Editing a minibinder against the copper chaperone CopZ

The target was the copper chaperone CopZ from Pedobacter, possibly a single domain of it.

Target sequence: MKLLGLDISNLKDGYCISTVTLSVLNTPGAYLMVVLPGIMVISYEPLVTSVDKIINAVTRLGYQIKKLVQQDSLTQILASMKTLKFKTNIKCAGCLARVSPNLNEIAGEDNWEVDINTPEKTLTVISDEVDERSIIFAINEAGFTADSIN

Starting binder sequence: SEQEIKESIAEVEGNSREFRMVQMKIIQGEITEEEIKEFMKKQEGKMPKEASEYLLNELLMFLEFIQSQ

The two are predicted to dock like this:
């Protein structure tokens, strides 16, 4: 078994991630180790499949692979994933409904959450590409406030 | 069926916010093997058994990889 890491452009939407993941799962001899927005790490059996077959499972769906790494560089590609945290005033389900379209657009629907059960109303965002200013702007556009606590 | 199991796995990978947060905790060194098992035990009623077994093994392999670095 060998490991293959993929850095995939613009793969943040949950439906898109599911679609790419299913294509990889349908590649005999390929097994998932990590699936995160923009990043996949795949364990594969070289006697059954190849790097090229796994790459084709992704690219035939129209996604671009920015970087391909093998075992020695996997930690570096994983370190690109960030958890960004913000104190907010998003206090209720109605508030969440008003802010959700903006956060879904900038971060992807399943890549953020707000914990309304704490005093801080902490927003957590998972991303390899979205910066803090863009998140704060998206929240302010919906009528709420956010302060970085990273 | 095998295809339905794969579809269930892919659905979790793409659309489960909780699963994604667990993967981030593994990267950050903020979760234990026992906590991963407890998380997946709570998921068992929500998908085919084979899918939950696949996802549990995936998370444990990832934990072992990160801990070996």
């Amino acid at each position: 078994m060998k490991l293959l890491g993929l850095d995939i452009s613009n793969l943040k939407d949950g439906y898109c991630i599911s679609t790419v993941t299913l294509s990889v799962l349908n590649t005999p001899g390929a097994y998932l180790m990590v699936v995160l927005p923009g990043i996949m790490v795949i364990s594969y059996e070289p006697l059954v499949t190849s790097v090229d077959k796994i790459i084709n499972a992704v690219t035939r769906l129209g996604y671009q692979i920015k970087k391909l790494v093998q075992q020695d560089s996997l930690t570096q590609i994983l370190a690109s994933m960030k958890t960004l945290k913000f104190k907010t005033n998003i206090k209720c389900a109605g508030c969440l409904a008003r802010v959700s379209p903006n956060l879904n657009e900038i971060a992807g629907e399943d890549n953020w959450e707000v914990d309304i059960n704490t005093p801080e109303k902490t927003l957590t965002v998972i991303s390899d590409e979205v910066d803090e200013r863009s998140i704060i702007f998206a929240i302010n556009e919906a009528g709420f406030t956010a302060d970085s606590i990273n | 069926s095998e295809q339905e199991i794969k579809e269930s796995i892919a659905e979790v990978e793409g659309n489960s916010r909780e699963f994604r947060m667990v993967q981030m905790k593994i990267i950050q060194g903020e979760i234990t093997e026992e906590e991963i098992k407890e998380f997946m035990k709570k998921q068992e009623g929500k998908m085919p058994k084979e899918a939950s077994e696949y996802l549990l093994n995936e998370l444990l392999m990832f934990l072992e990889f990160i801990q070996s670095q």

All structures and binding outcomes here came from computational predictions, and none was measured.

The first design made the binder edits Q23N in helix 2 and M61V in helix 4, and computed binding went down sharply. Q23 had rested against target L36. The shorter asparagine kept that contact and added target V34 and a hydrogen bond to the V35 backbone, while position 61 stayed peripheral. These local changes did not explain the loss, but the binder as a whole sat differently on the target. The starting sequence remained the running best.

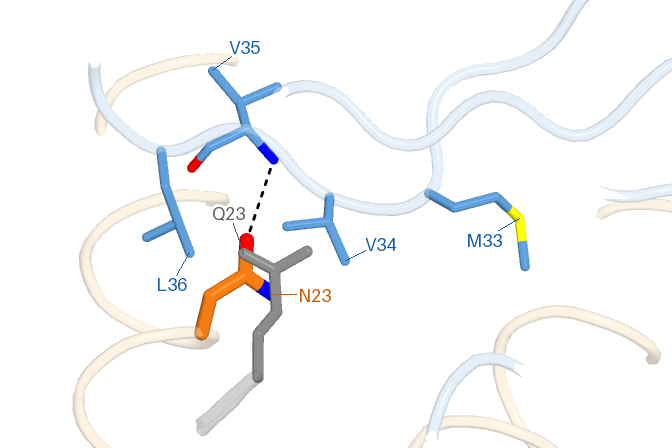
Q23N beside target M33, V34, V35 and L36, with the old side chain gray, the new one orange and target residues blue. Dashes in these pictures mark polar contacts in a single prediction; the discussion ignores those that don't recur across predictions.

E13N and N15G, both in helix 1, were predicted to be harmless. The smaller residue at 13 held on to target V35 but let go of T21 and L32. Glycine at 15, lacking a side chain, gave up a hydrogen bond to target S18 and contact with target G14. Those interactions seemed dispensable here, but with nothing gained, neither edit was kept.

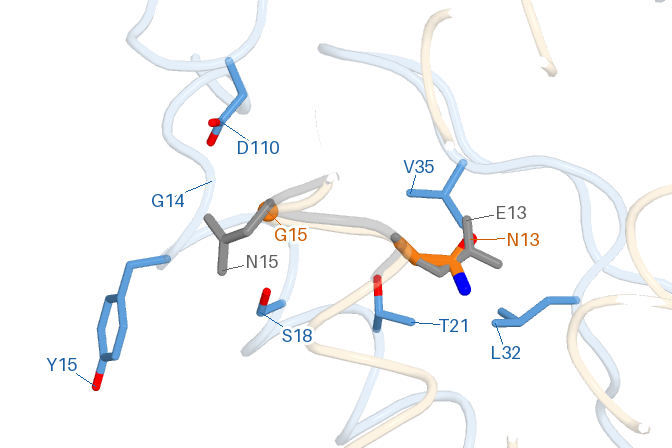
E13N and N15G with target G14, S18, T21, L32 and V35.

With N15Y and Q23K, computed binding stayed about level, and the running best stood. The tyrosine still lay against target G14, but its hydrogen bond went to the backbone of target Y15 instead of to S18. The lysine kept target L36 and bonded to the V35 backbone, while binder A10 lost its bond to target S18. Gains and losses may have cancelled.

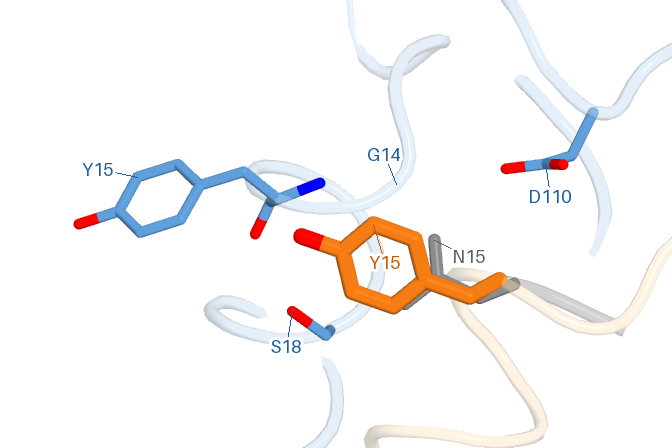
N15Y near target G14, Y15, S18 and D110.

The next design, G14A in helix 1 with E58A in helix 4, was predicted to bind about as tightly as the running best. The added methyl group at 14 met target G14, I17 and S18, although binder A10 lost its hold on that serine. Alanine at 58 traded target L32 for Y31 and retained M33. Contacts were redistributed, and the edits were dropped.

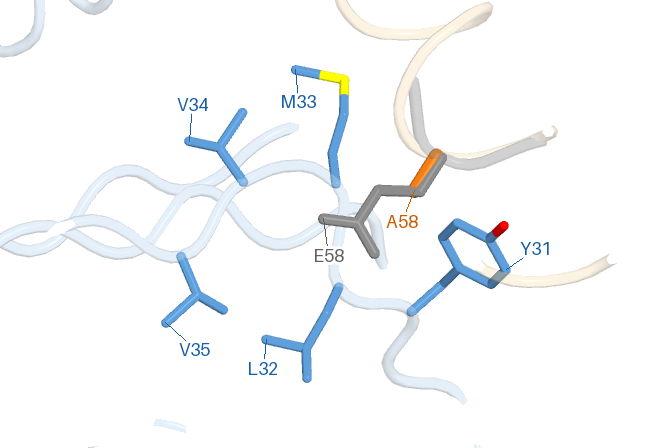
E58A beside target Y31, L32 and M33.

K6E in helix 1 and R17N in helix 2 made little difference to computed binding and were not adopted. Position 6 kept target L25 but lost its hydrogen bond to N26. At 17, asparagine preserved contact with target D110 and a bond to the W112 backbone, while losing E109 and E113. A shorter, neutral hydrogen-bonding group apparently sufficed there.

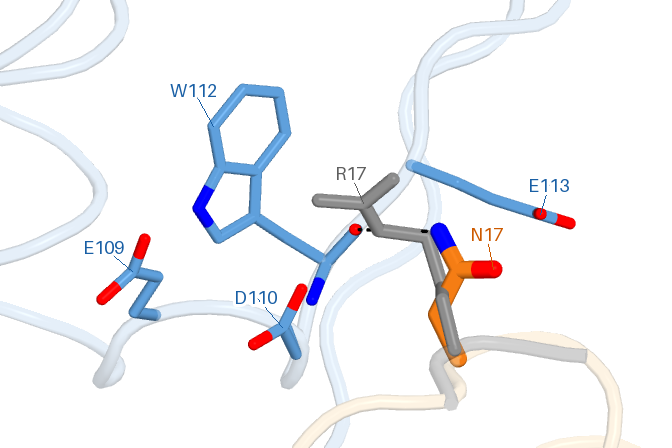
R17N with target E109, D110, W112 and E113.

Pairing K6M with I66M in helix 4 was predicted to be neutral. Methionine at 6 lay against target L25 and N26, replacing lysine's hydrogen bond to N26 with simple packing. Position 66 only grazed the target with either side chain, which may be why it tolerated the swap. The running best was unchanged.

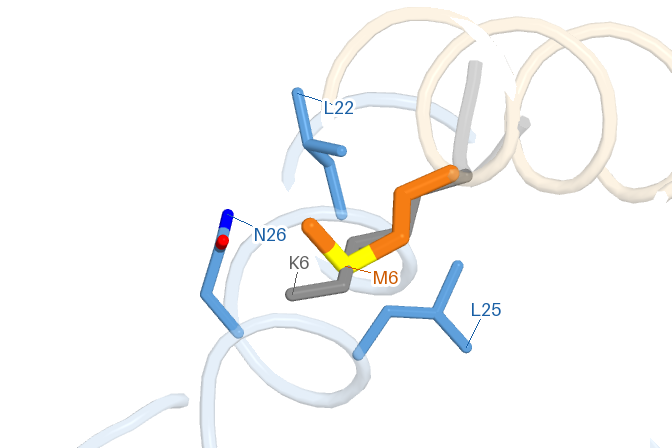
K6M near target L22, L25 and N26.

Y54L and E58K, both in helix 4, left computed binding about where it was. Y54 had touched target L25 and L32 and hydrogen-bonded to the L32 backbone, whereas leucine made no lasting contact. Position 58 kept target L32 and M33 despite its reversed charge. New contacts from binder Q23 and M24 may have offset the missing ring. Neither edit went forward.

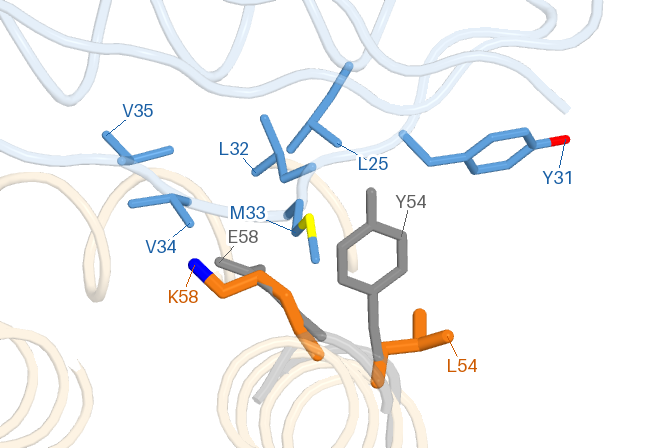
Y54L and E58K with target L25, L32 and M33.

Q3E and E11F in helix 1 were predicted neither to improve nor to impair binding, and were set aside. Position 3 lost a faint contact with target L22 and N26. Even a large ring at 11 only brushed target S18, as glutamate had. Both positions appeared to lie at the rim of the interface.

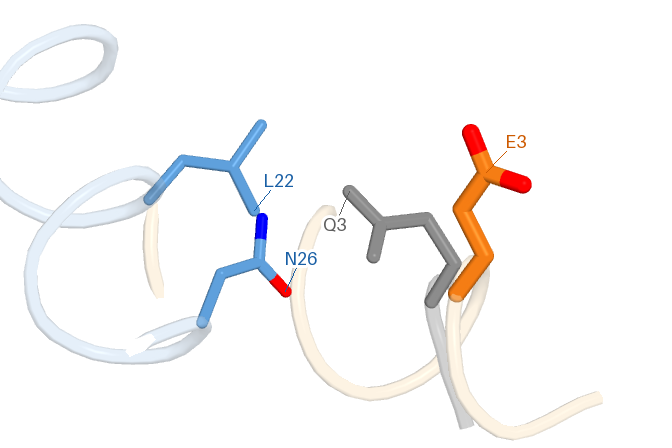
Q3E beside target L22 and N26.

The design with E13Y and N15K in helix 1 was predicted to bind more tightly and became the running best. Tyrosine kept glutamate's contacts with target T21, L32 and V35 and added a hydrogen bond to the L32 backbone. An aromatic ring plausibly suited this largely nonpolar patch better than a carboxylate. Lysine gave up the bond to target S18 and lay along target G14 and Y15. The two contributions could not be separated.

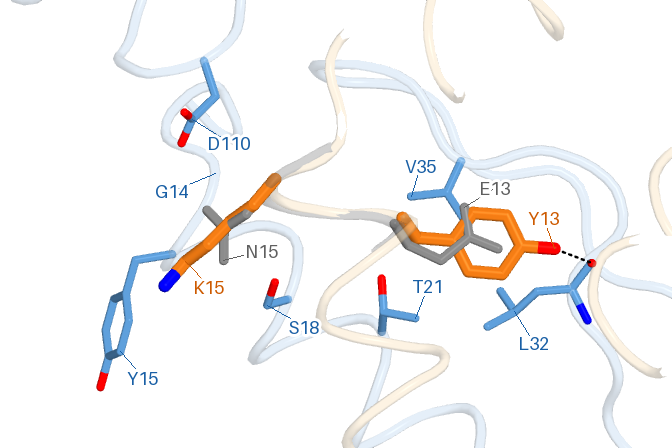
E13Y and N15K among target G14, Y15, T21, L32 and V35.

On that background, R20P in helix 2 and F65I in helix 4 were predicted to impair binding severely, and were discarded. R20 had lain across target L36, P37 and I126, hydrogen-bonding to N111 and the D110 backbone. Proline lost nearly all of this and, having no backbone amide hydrogen, may also have strained the helix. Isoleucine at 65 kept target M33 but no longer reached L3 or L74. Either edit could have been costly.

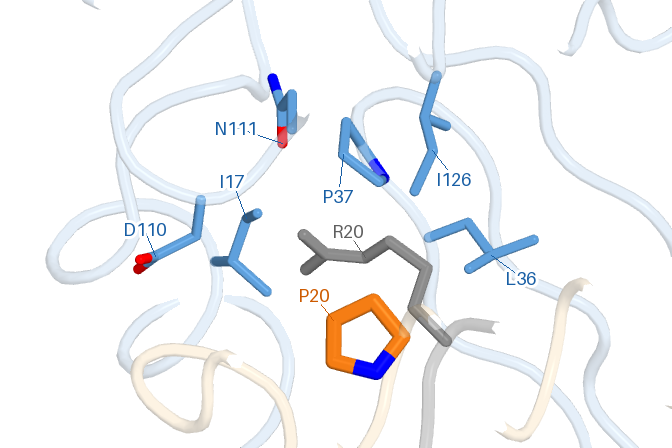
R20P with target L36, P37, D110, N111 and I126.

With E11L in helix 1 and M21F in helix 2, computed binding went up, and both edits joined the running best. M21 had touched target T124 and I126, and phenylalanine extended that footprint to N111, W112 and E113. Binder K15 also gained salt bridges to target E109 and D110. Since L11 remained marginal, the broad ring at 21 was the likelier cause, though it was not tested alone.

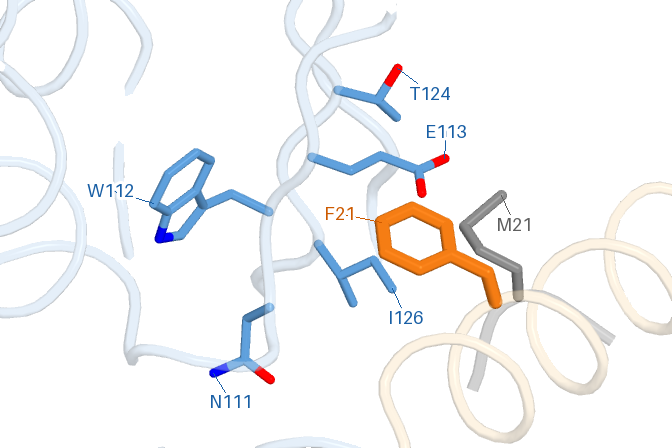
M21F beside target N111, W112, E113, T124 and I126.

K15M and M24D gave a design predicted to bind far more weakly, so the running best stood. Methionine at 15 could not form the salt bridges to target E109 and D110. In helix 2, M24 had nestled among target L36, M81, K82 and I126, whereas aspartate merely skimmed T83. A short, charged group was probably a poor match for that greasy surface, but the loss belonged to the pair.

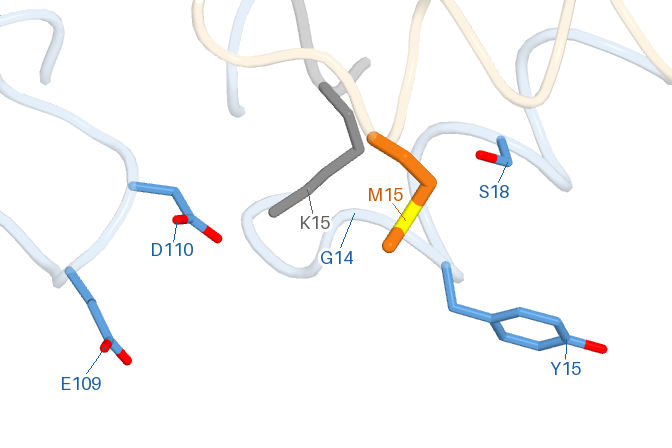
K15M near target G14, Y15, E109 and D110.

K15N and F21M, restoring two starting residues, were predicted to be harmful and were not kept. Asparagine recovered its hydrogen bond to target S18 but forfeited the salt bridges, and methionine lost target N111 and W112. This was consistent with a benefit from the charge at 15, the ring at 21, or both.

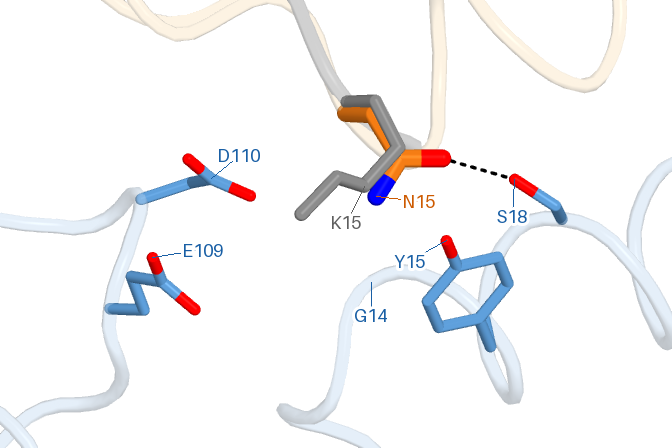
K15N with target G14, S18, E109 and D110.

After R17D and R20K in helix 2, computed binding went down, leaving the running best in place. Aspartate lost arginine's hydrogen bonds to the backbones of target E109 and W112 and brought a negative charge close to E113. Lysine at 20 retained target I126 and N111, exchanging P37 for L36. Because neutral asparagine had been tolerated at 17 earlier, charge repulsion was a reasonable, though unproven, explanation.

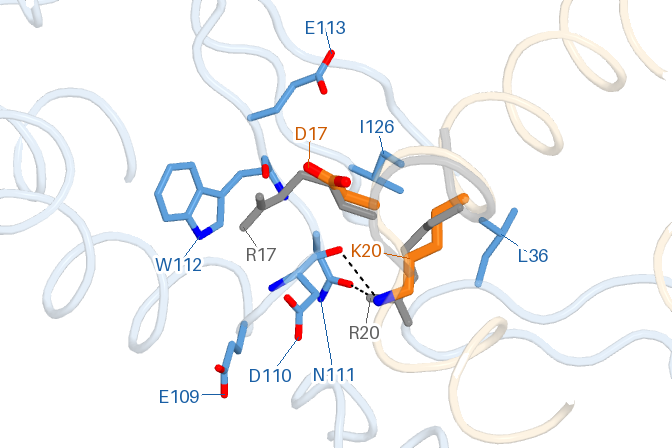
R17D and R20K among target E109, D110, N111, W112, E113 and I126.

K6L and Q69D, the latter at the binder's C-terminus, were predicted to be harmless but were not carried forward. Leucine touched target L25, as lysine, glutamate and methionine had, suggesting that this contact cared little about charge. Aspartate stayed against target T75 and added a hydrogen bond to it without evident benefit.

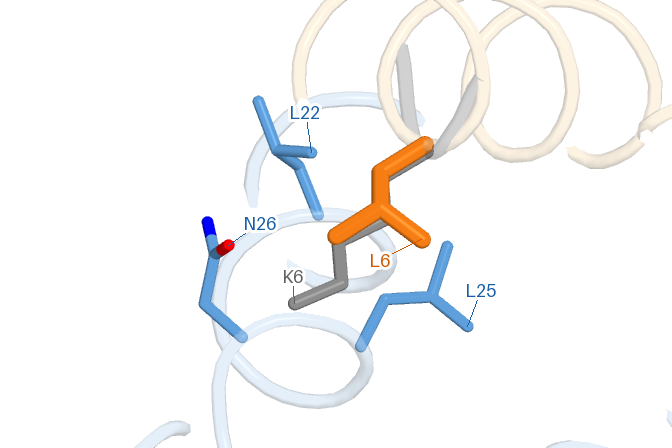
K6L beside target L22, L25 and N26.

Y13E and F21M, another return to starting residues, were predicted to impair binding and were dropped. Glutamate still met target T21, L32 and V35 but lacked the bond to the L32 backbone, and methionine retreated to target T124 and I126. Binder K15 also lost its salt bridge to target E109. Both designs containing F21M fared worse, which supported a role for the ring without isolating it.

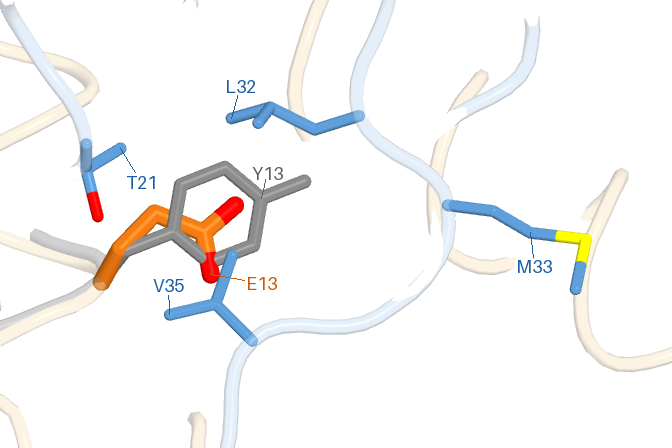
Y13E with target T21, L32, M33 and V35.

The best design overall carried E11L, E13Y, N15K and M21F. It was predicted to bind more tightly than the start, with a confidently modelled interface.

Final binder sequence: SEQEIKESIALVYGKSREFRFVQMKIIQGEITEEEIKEFMKKQEGKMPKEASEYLLNELLMFLEFIQSQ

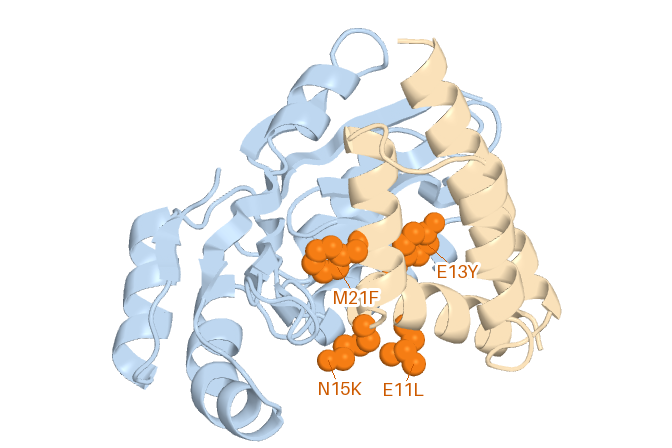
The final complex, with the target pale blue, the binder pale orange and the side chains changed by E11L, E13Y, N15K and M21F as orange spheres.

The predictions favored large side chains along the binder's first two helices: tyrosine at 13 against target T21, L32 and V35, lysine at 15 near the acidic target E109 and D110, and phenylalanine at 21 across target W112, I126 and their neighbors. They also favored keeping a long hydrogen-bond donor such as arginine at 20, a hydrophobic residue such as methionine at 24, and phenylalanine at 65 against target L3, M33 and L74. All these preferences were inferred from paired edits.

Binder positions 3, 6, 11, 14, 54, 58, 66 and 69 tolerated the substitutions tried, and an extra hydrogen bond was no guarantee of tighter computed binding. The predictions argued against proline at 20, aspartate at 17 or 24, a smaller side chain at 65, and the combination of Q23N with M61V.